Researcher: A phenylalanine on one of the target's helices sits amid the site, with binder side chains gathered around it. The target is a cadmium efflux system accessory protein from Bacilli.

Target sequence: MDQDKTPLLDDKTIQKVSKLFKVISDPTRIAILYLLENQELNVGTIAKLMEMEQSAVSHQLKILKTARLVKSRSAGKSRLYSQMDDHVYSILNQGLVHTEEEKNETNTETPTVKEKTKKTAYAKP

Starting minibinder, our first baseline: PPPDFDPTPEDLKNPEALEALERRFESILEEARRMPPSPLRDRMIRFSKLALEVTRALLEAARKAQ

Structure prediction before any mutation:
């Protein structure tokens, strides 16, 4: 009856959350991920925007690429970086959905906000 | 020795490691709240809040598994 309590997260999701936490616990990596949201940029442009040396940005991009949070492609003489599709928020939401289900079961001191809405419908001419 | 904030999948089941992660994300959230308004600031706040919610739920689950 209560035997269908599965582990909070499966192994695949835990591995993704672990890699994501490594990235988002570093403000510099968060900023780089933000810059790559819905656009492609090369190292030089990222370095200018971050006010960092190109070598430092390349190092961060390598970490992000190894974690599979960014990807790159060749475009003429440049290498363009972008986010992997919908990764950051999707991973966090997957973890949040699982944990939210567990949290709702415990019913800890539910703060009852007064959300009583009266709908009084009057016929108007 | 490896960096302090390189959590492994095992760390996400360990209450002590999760408590350290919670403190880290709380610090990032506090720092982000002191930033001037910007889209980057909004992203950092949003990421940190979501990460905190996940971390705290993982911590609760890890404590119950003991």
């Amino acid at each position: 009856m209560d035997q269908d309590k599965t582990p909070l997260l499966d192994d695949k999701t835990i591995q993704k959350v672990s890699k994501l936490f490594k990235v988002i616990s570093d403000p510099t990596r968060i900023a780089i991920l933000y810059l790559l949201e819905n656009q492609e940029l090369n190292v030089g442009t990222i370095a200018k925007l971050m006010e960092m040396e190109q070598s430092a940005v390349s190092h961060q991009l390598k970490i992000l690429k190894t974690a599979r949070l960014v990807k790159s492609r060749s475009a003429g003489k440049s290498r363009l970086y972008s986010q992997m599709d919908d990764h950051v928020y999707s991973i966090l939401n997957q973890g949040l959905v699982h944990t939210e289900e567990e949290k709702n079961e415990t019913n800890t001191e539910t703060p009852t906000v007064k959300e009583k809405t009266k709908k009084t419908a009057y016929a108007k001419p | 020795p490896p960096p302090d904030f390189d959590p492994t999948p095992e760390d996400l089941k360990n209450p002590e490691a999760l408590e350290a992660l919670e403190r880290r994300f709380e610090s990032i959230l506090e720092e982000a709240r002191r930033m001037p308004p910007s889209p980057l600031r909004d992203r950092m706040i949003r990421f940190s809040k979501l990460a905190l919610e996940v971390t705290r739920a993982l911590l609760e689950a890890a404590r119950k598994a003991q």

Modeller: That residue is target F21. All structures and effects here come from prediction, and real binding may differ.

Researcher: Are the binder substitutions L12I and R43N favourable?

Modeller: No, they are predicted to be unfavourable. L12, in the binder's first helix, lies against target I14, V17, S18 and F21, while R43, in the third, forms a salt bridge with target E37. The variant has no reliable pose, so the cause is unclear.

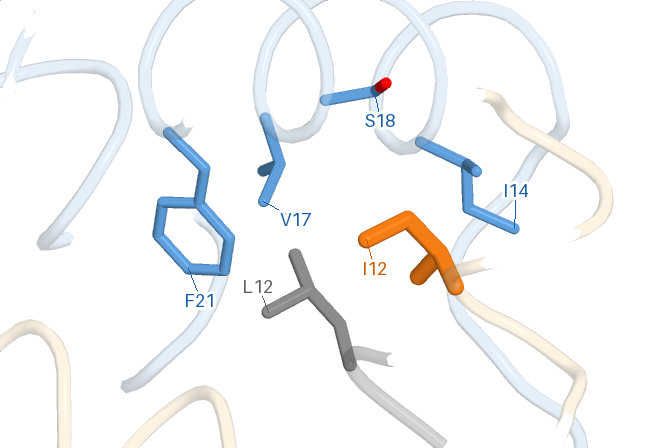
L12I near target I14, V17, S18 and F21, with the old side chain gray, the new orange and target residues blue. Throughout, dashed lines are the polar contacts of just the one model drawn; the text goes by what most predictions agree on, which may be fewer bonds.

Researcher: Does the D6M, L21F, V54G variant outperform the baseline?

Modeller: No, it is predicted to underperform badly, again without a dependable pose. Methionine cannot keep loop residue D6's salt bridge to target K22. Binder L21 and V54 both touch target F21, so enlarging one and stripping the other may spoil that fit.

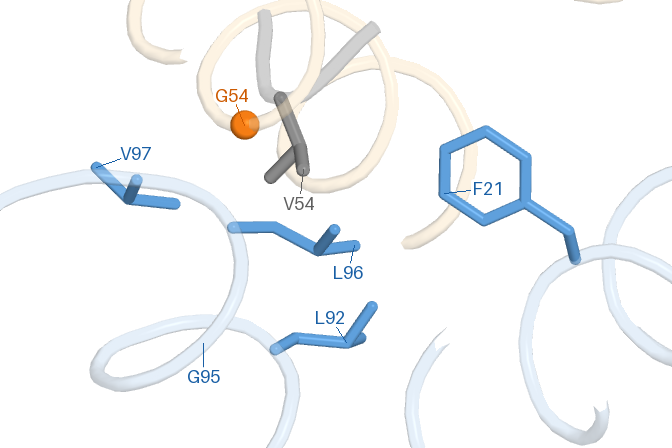
V54G near target F21, L92 and L96.

Researcher: Are I28M, R43Y and E60R an upgrade?

Modeller: Yes, a predicted upgrade, and the new baseline. Y43 trades the salt bridge for packing against target I30, L33, Y34 and E37, a largely nonpolar patch that plausibly suits a ring. M28, in the second helix, adds target P27, while R60 makes no lasting contact. The credit cannot be divided.

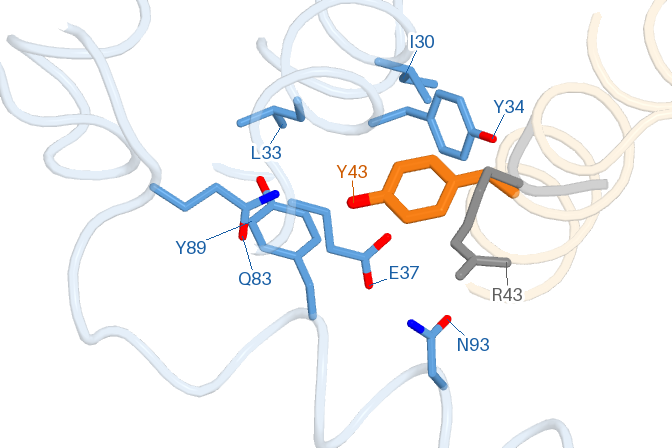
R43Y near target I30, L33, Y34 and E37.

Researcher: Where does F47L with A61Q land?

Modeller: Above the baseline in the predictions, so both carry forward. L47 keeps only target Y89, giving up I24, I30 and L92. Further along the third helix, Q61 reaches where alanine did not, touching target L8 and hydrogen-bonding to its backbone. That may outweigh the lost packing.

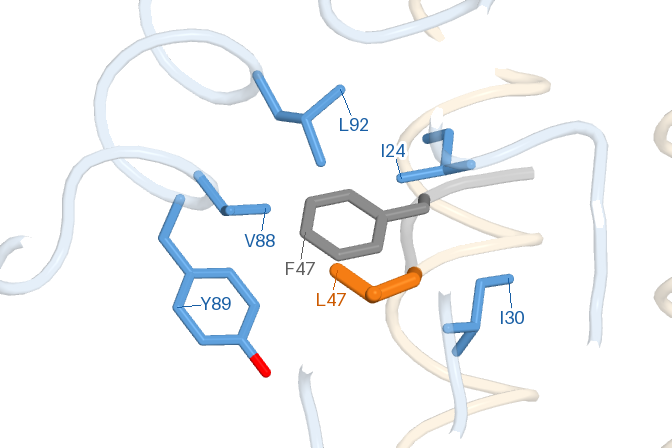
F47L near target I24, I30, Y89 and L92.

Researcher: What is the effect of Y43W and A51G?

Modeller: Strongly negative, as modelled. Tryptophan gains target Y89 but loses E37 and a hydrogen bond that Y43 now makes to target Q83. G51 only grazes target F21, and binder R46 and L50 leave target Y89. Glycine may also loosen the helix.

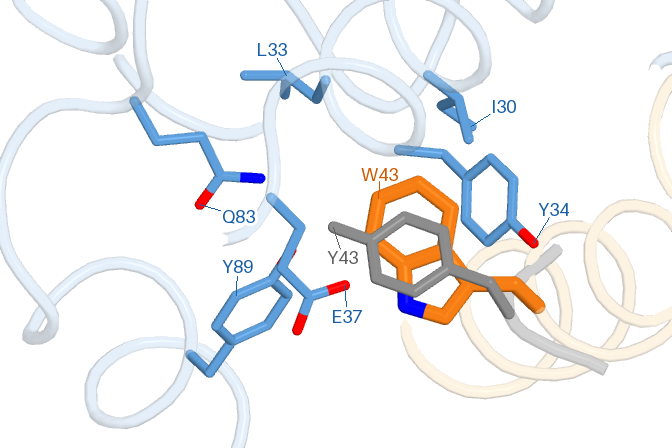
Y43W near target I30, Y34, Q83 and Y89.

Researcher: True or false: L12D with E31F costs binding.

Modeller: True, a loss is predicted. Aspartate abandons target I14, V17 and F21, a nonpolar patch ill suited to charge, and pairs with target K22. The pose shifts and binder D6 loses its own bridge there, although F31 gains target P27.

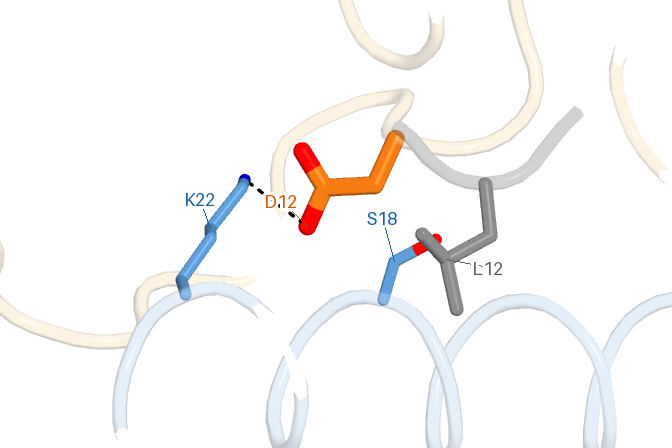
L12D near target S18 and K22, with the old binder laid onto the new pose.

Researcher: Are T8V and R46F favourable?

Modeller: No, the prediction is unfavourable. V8, in the binder's opening loop, gains target S18, F21 and K22, but the pose moves, breaking D6's salt bridge and binder P7's backbone bond to target S18. F46 also loses arginine's contact with target Y89.

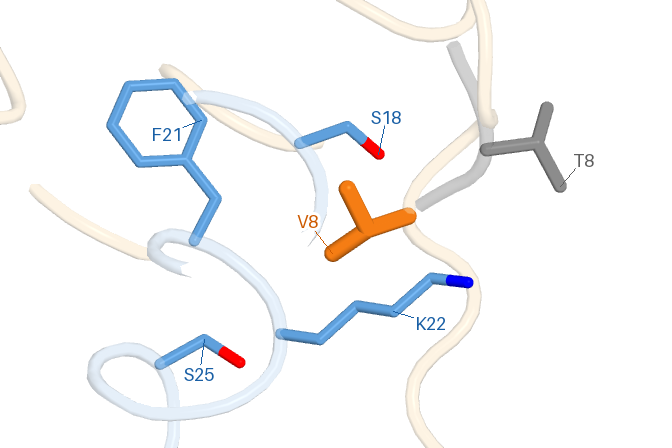
T8V near target S18, F21 and K22, with the old binder overlaid on the new pose.

Researcher: Does Y43R with L47F outperform the baseline?

Modeller: No, restoring these starting residues underperforms in the model. F47 regains broad packing and R43 bridges to target E37, but tyrosine's contacts with target I30, L33 and Q83 go. Those may matter more.

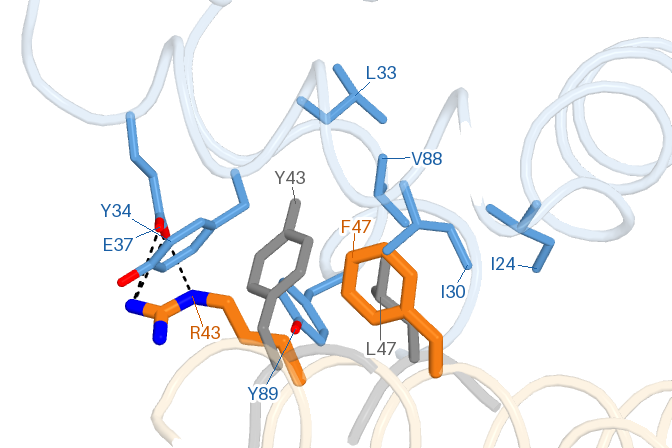
Y43R and L47F near target I24, I30, E37 and Y89.

Researcher: Are L12F and Y43F an upgrade?

Modeller: No, a large predicted downgrade. F12 touches the same residues as leucine. F43, lacking the hydroxyl, loses the bond to target Q83 and leaves target L33 and E37 for Y89. The hydroxyl may position the ring, though F12 could contribute to the drop.

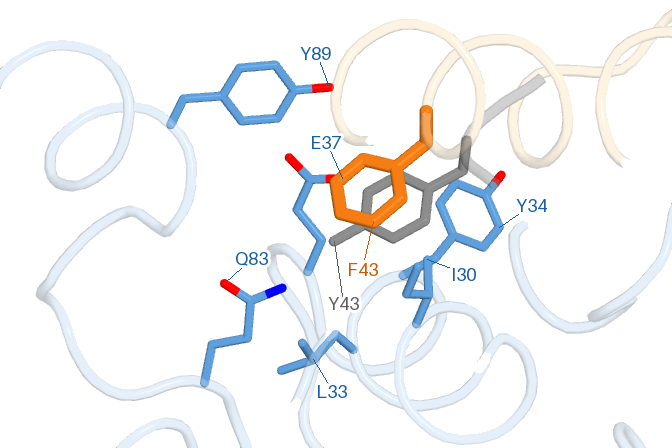
Y43F near target L33, E37, Q83 and Y89.

Researcher: Where does F5Y with F25V land?

Modeller: Far below the baseline, by prediction. Binder position 5 only brushes the target either way. Binder F25 spans target F21, I24 and S25, whereas valine reaches only F21, probably leaving a gap.

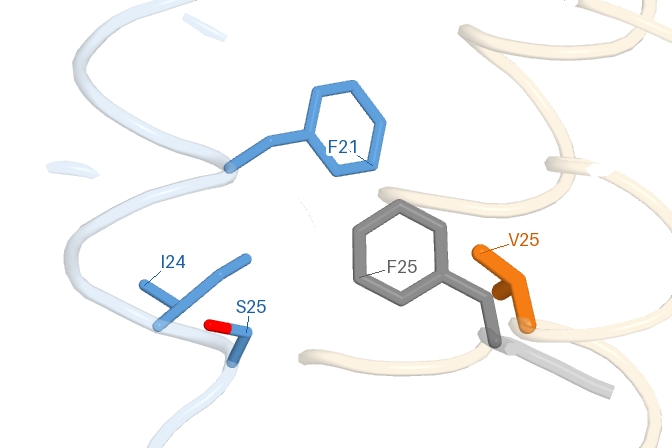
F25V near target F21, I24 and S25.

Researcher: What is the effect of R24N and L50R?

Modeller: Strongly negative in the model, with no trustworthy pose. Asparagine may be too short for R24's hydrogen bond to the backbone of target S25. Arginine would bring charge to where L50 rests on target Y89 and L92.

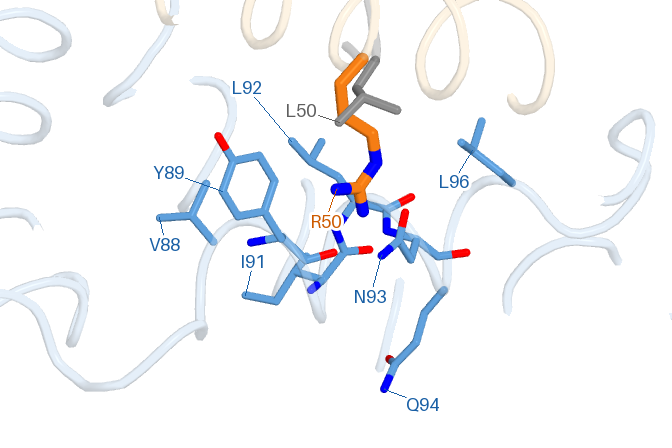
L50R near target Y89 and L92, with the variant laid onto the earlier pose.

Researcher: True or false: P9E with L47R costs binding.

Modeller: True, a large loss is expected, despite a hydrogen bond from E9 to target Q15 and a salt bridge from R47 to target D86. Binder positions 46 and 47 both leave target Y89, and the polar gains may not compensate.

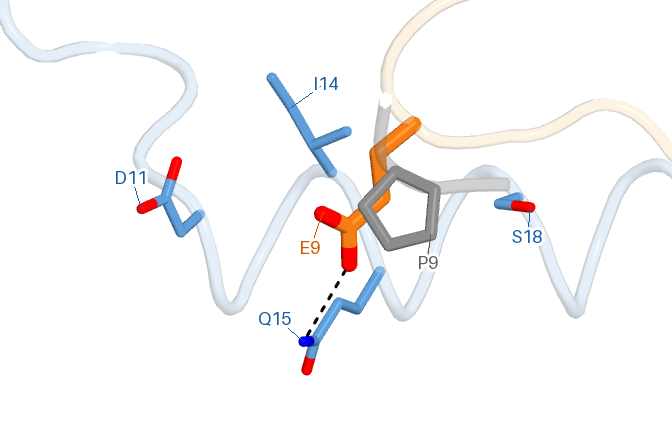
P9E near target I14, Q15 and S18.

Researcher: Are K13R and M28I favourable?

Modeller: Yes, predicted favourable, and they become the baseline. R13 keeps lysine's salt bridge to target D11 and contact with target I14. The restored I28 touches target P27 as well as S25, while binder P7 loses its backbone bond. These small differences hardly explain the gain.

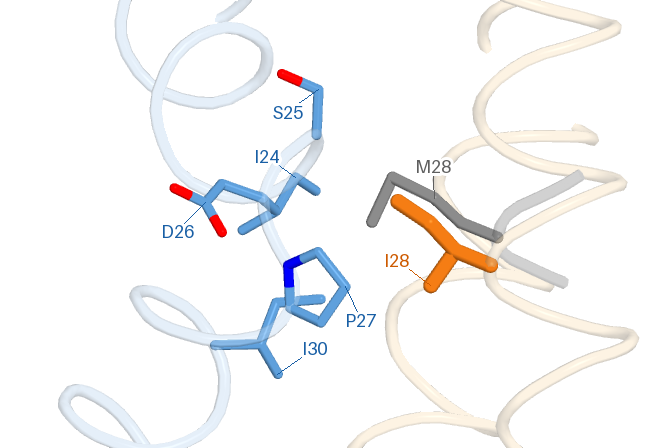
M28I near target S25 and P27.

Researcher: Does A51V with K64R outperform the baseline?

Modeller: No, it is expected to underperform. V51 presses on target F21, I24 and L92, which alanine only skims, so it may crowd the interface or strain its helix. R64 trades a like-charge approach to target K5 for faint contact with target D4.

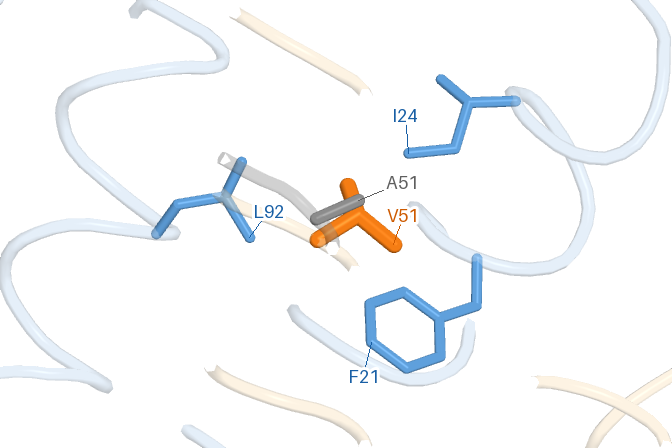
A51V near target F21, I24 and L92.

Researcher: Are R46S and E53R an upgrade?

Modeller: No, a predicted sideways move, so the baseline stays. S46 hydrogen-bonds to target Y89 instead of packing against it, and R53 has less contact with target L96. Both positions may be tolerant, or the effects may cancel.

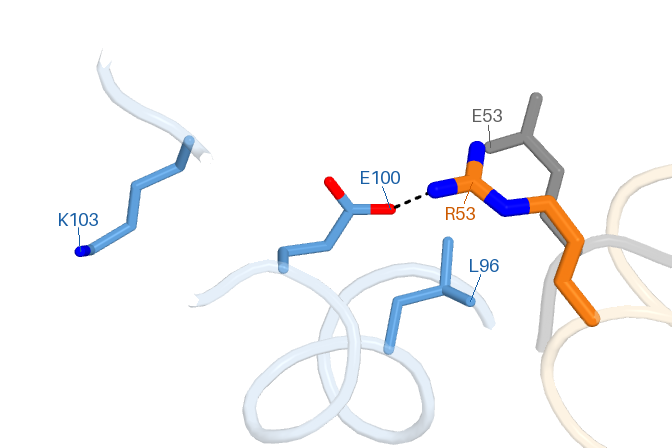
E53R near target L96, E100 and K103.

Researcher: Where does L12I with Y43E land?

Modeller: Far below the baseline, as computed. I12 keeps leucine's partners. E43 hydrogen-bonds to target Y89 but loses target I30, L33 and Q83 and sits near target E37. Lost packing and repulsion are plausible causes.

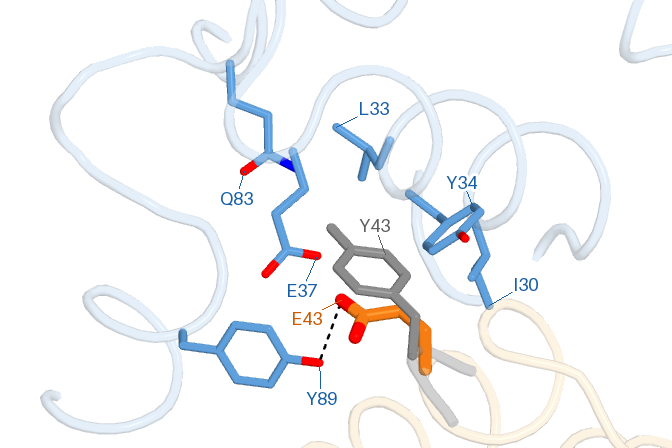
Y43E near target Y34, E37 and Y89.

Researcher: What is the effect of P9Q and Q61Y?

Modeller: Negative, in the predictions. Q9 leaves target Q15, and binder D6 loses its salt bridge. Y61 lies against target T6, L9 and T99 but lacks the hydrogen bonds Q61 now makes to the backbones of target P7 and T99. Both ends of the binder seem less well anchored.

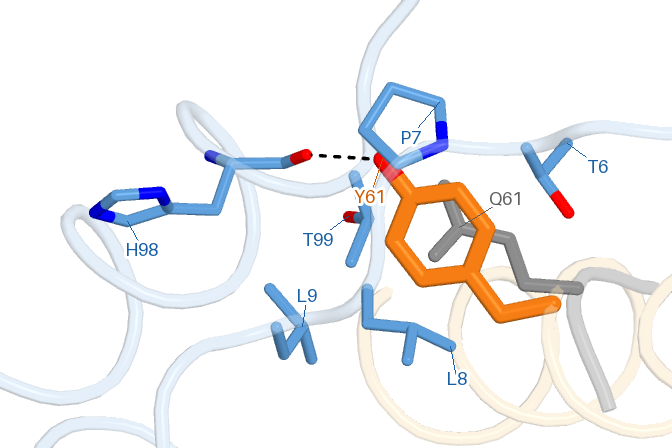
Q61Y near target P7, L9 and T99.

Researcher: True or false: D6N, R24Y and L47R cost binding.

Modeller: True, the modelled loss is large. N6 still touches target K22 and Y24 still touches target S25, but their salt bridge and backbone bond, respectively, disappear. R47 keeps target Y89 and loses V88. Any of these could contribute.

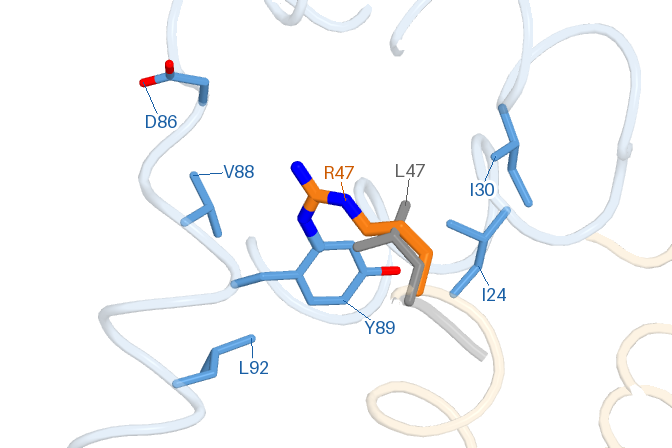
L47R near target D86, V88 and Y89.

Researcher: Are F25W, E53K and A65L favourable?

Modeller: No, they are predicted to be unfavourable. W25 keeps phenylalanine's partners, but nearby binder I28 loses target P27, perhaps because of the extra bulk. K53 only grazes target L96, while L65 gains target L8.

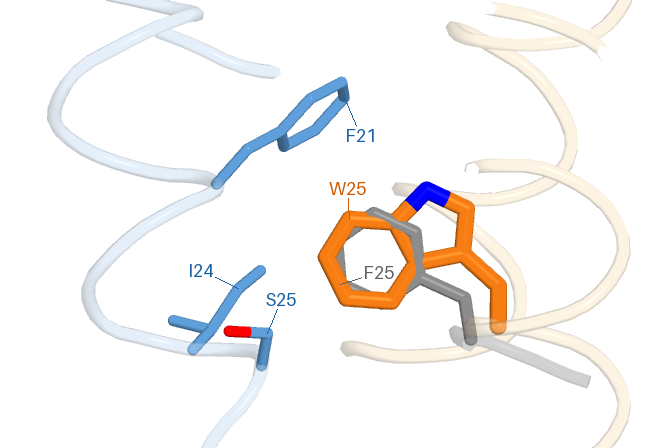
F25W near target F21, I24 and S25.

Researcher: Which design is best overall, and what does this target want?

Modeller: The best carries K13R, R43Y, F47L, E60R and A61Q, and is predicted to bind far better than the start, with a confident interface.

Final sequence: PPPDFDPTPEDLRNPEALEALERRFESILEEARRMPPSPLRDYMIRLSKLALEVTRALLRQARKAQ

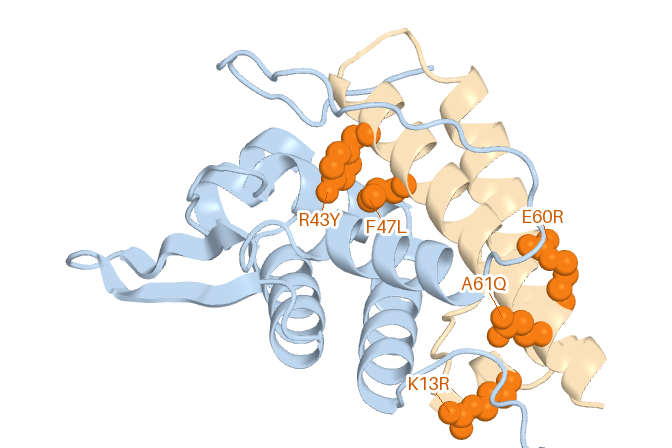
The final complex, with target pale blue, binder pale orange and side chains differing from the start as orange spheres.

Modeller: The substitutions came in groups, so individual preferences are inferences. The predictions favour nonpolar binder residues around target F21: L12, L21, F25 and V54, with a small alanine at 51. They favour leucines at 47 and 50 against target Y89, and tyrosine at 43, its ring on target I30, L33 and Y34 and its hydroxyl at Q83.

Around that core, they favour binder D6 and R13 pairing with target K22 and D11, and binder R24 and Q61 bonding to the target's backbone. They disfavour charge at binder positions 12, 47 and 50, glycine in the third helix, replacing Y43, and resizing F25. Extra contacts alone do not ensure better predicted binding, particularly when existing polar anchors are lost.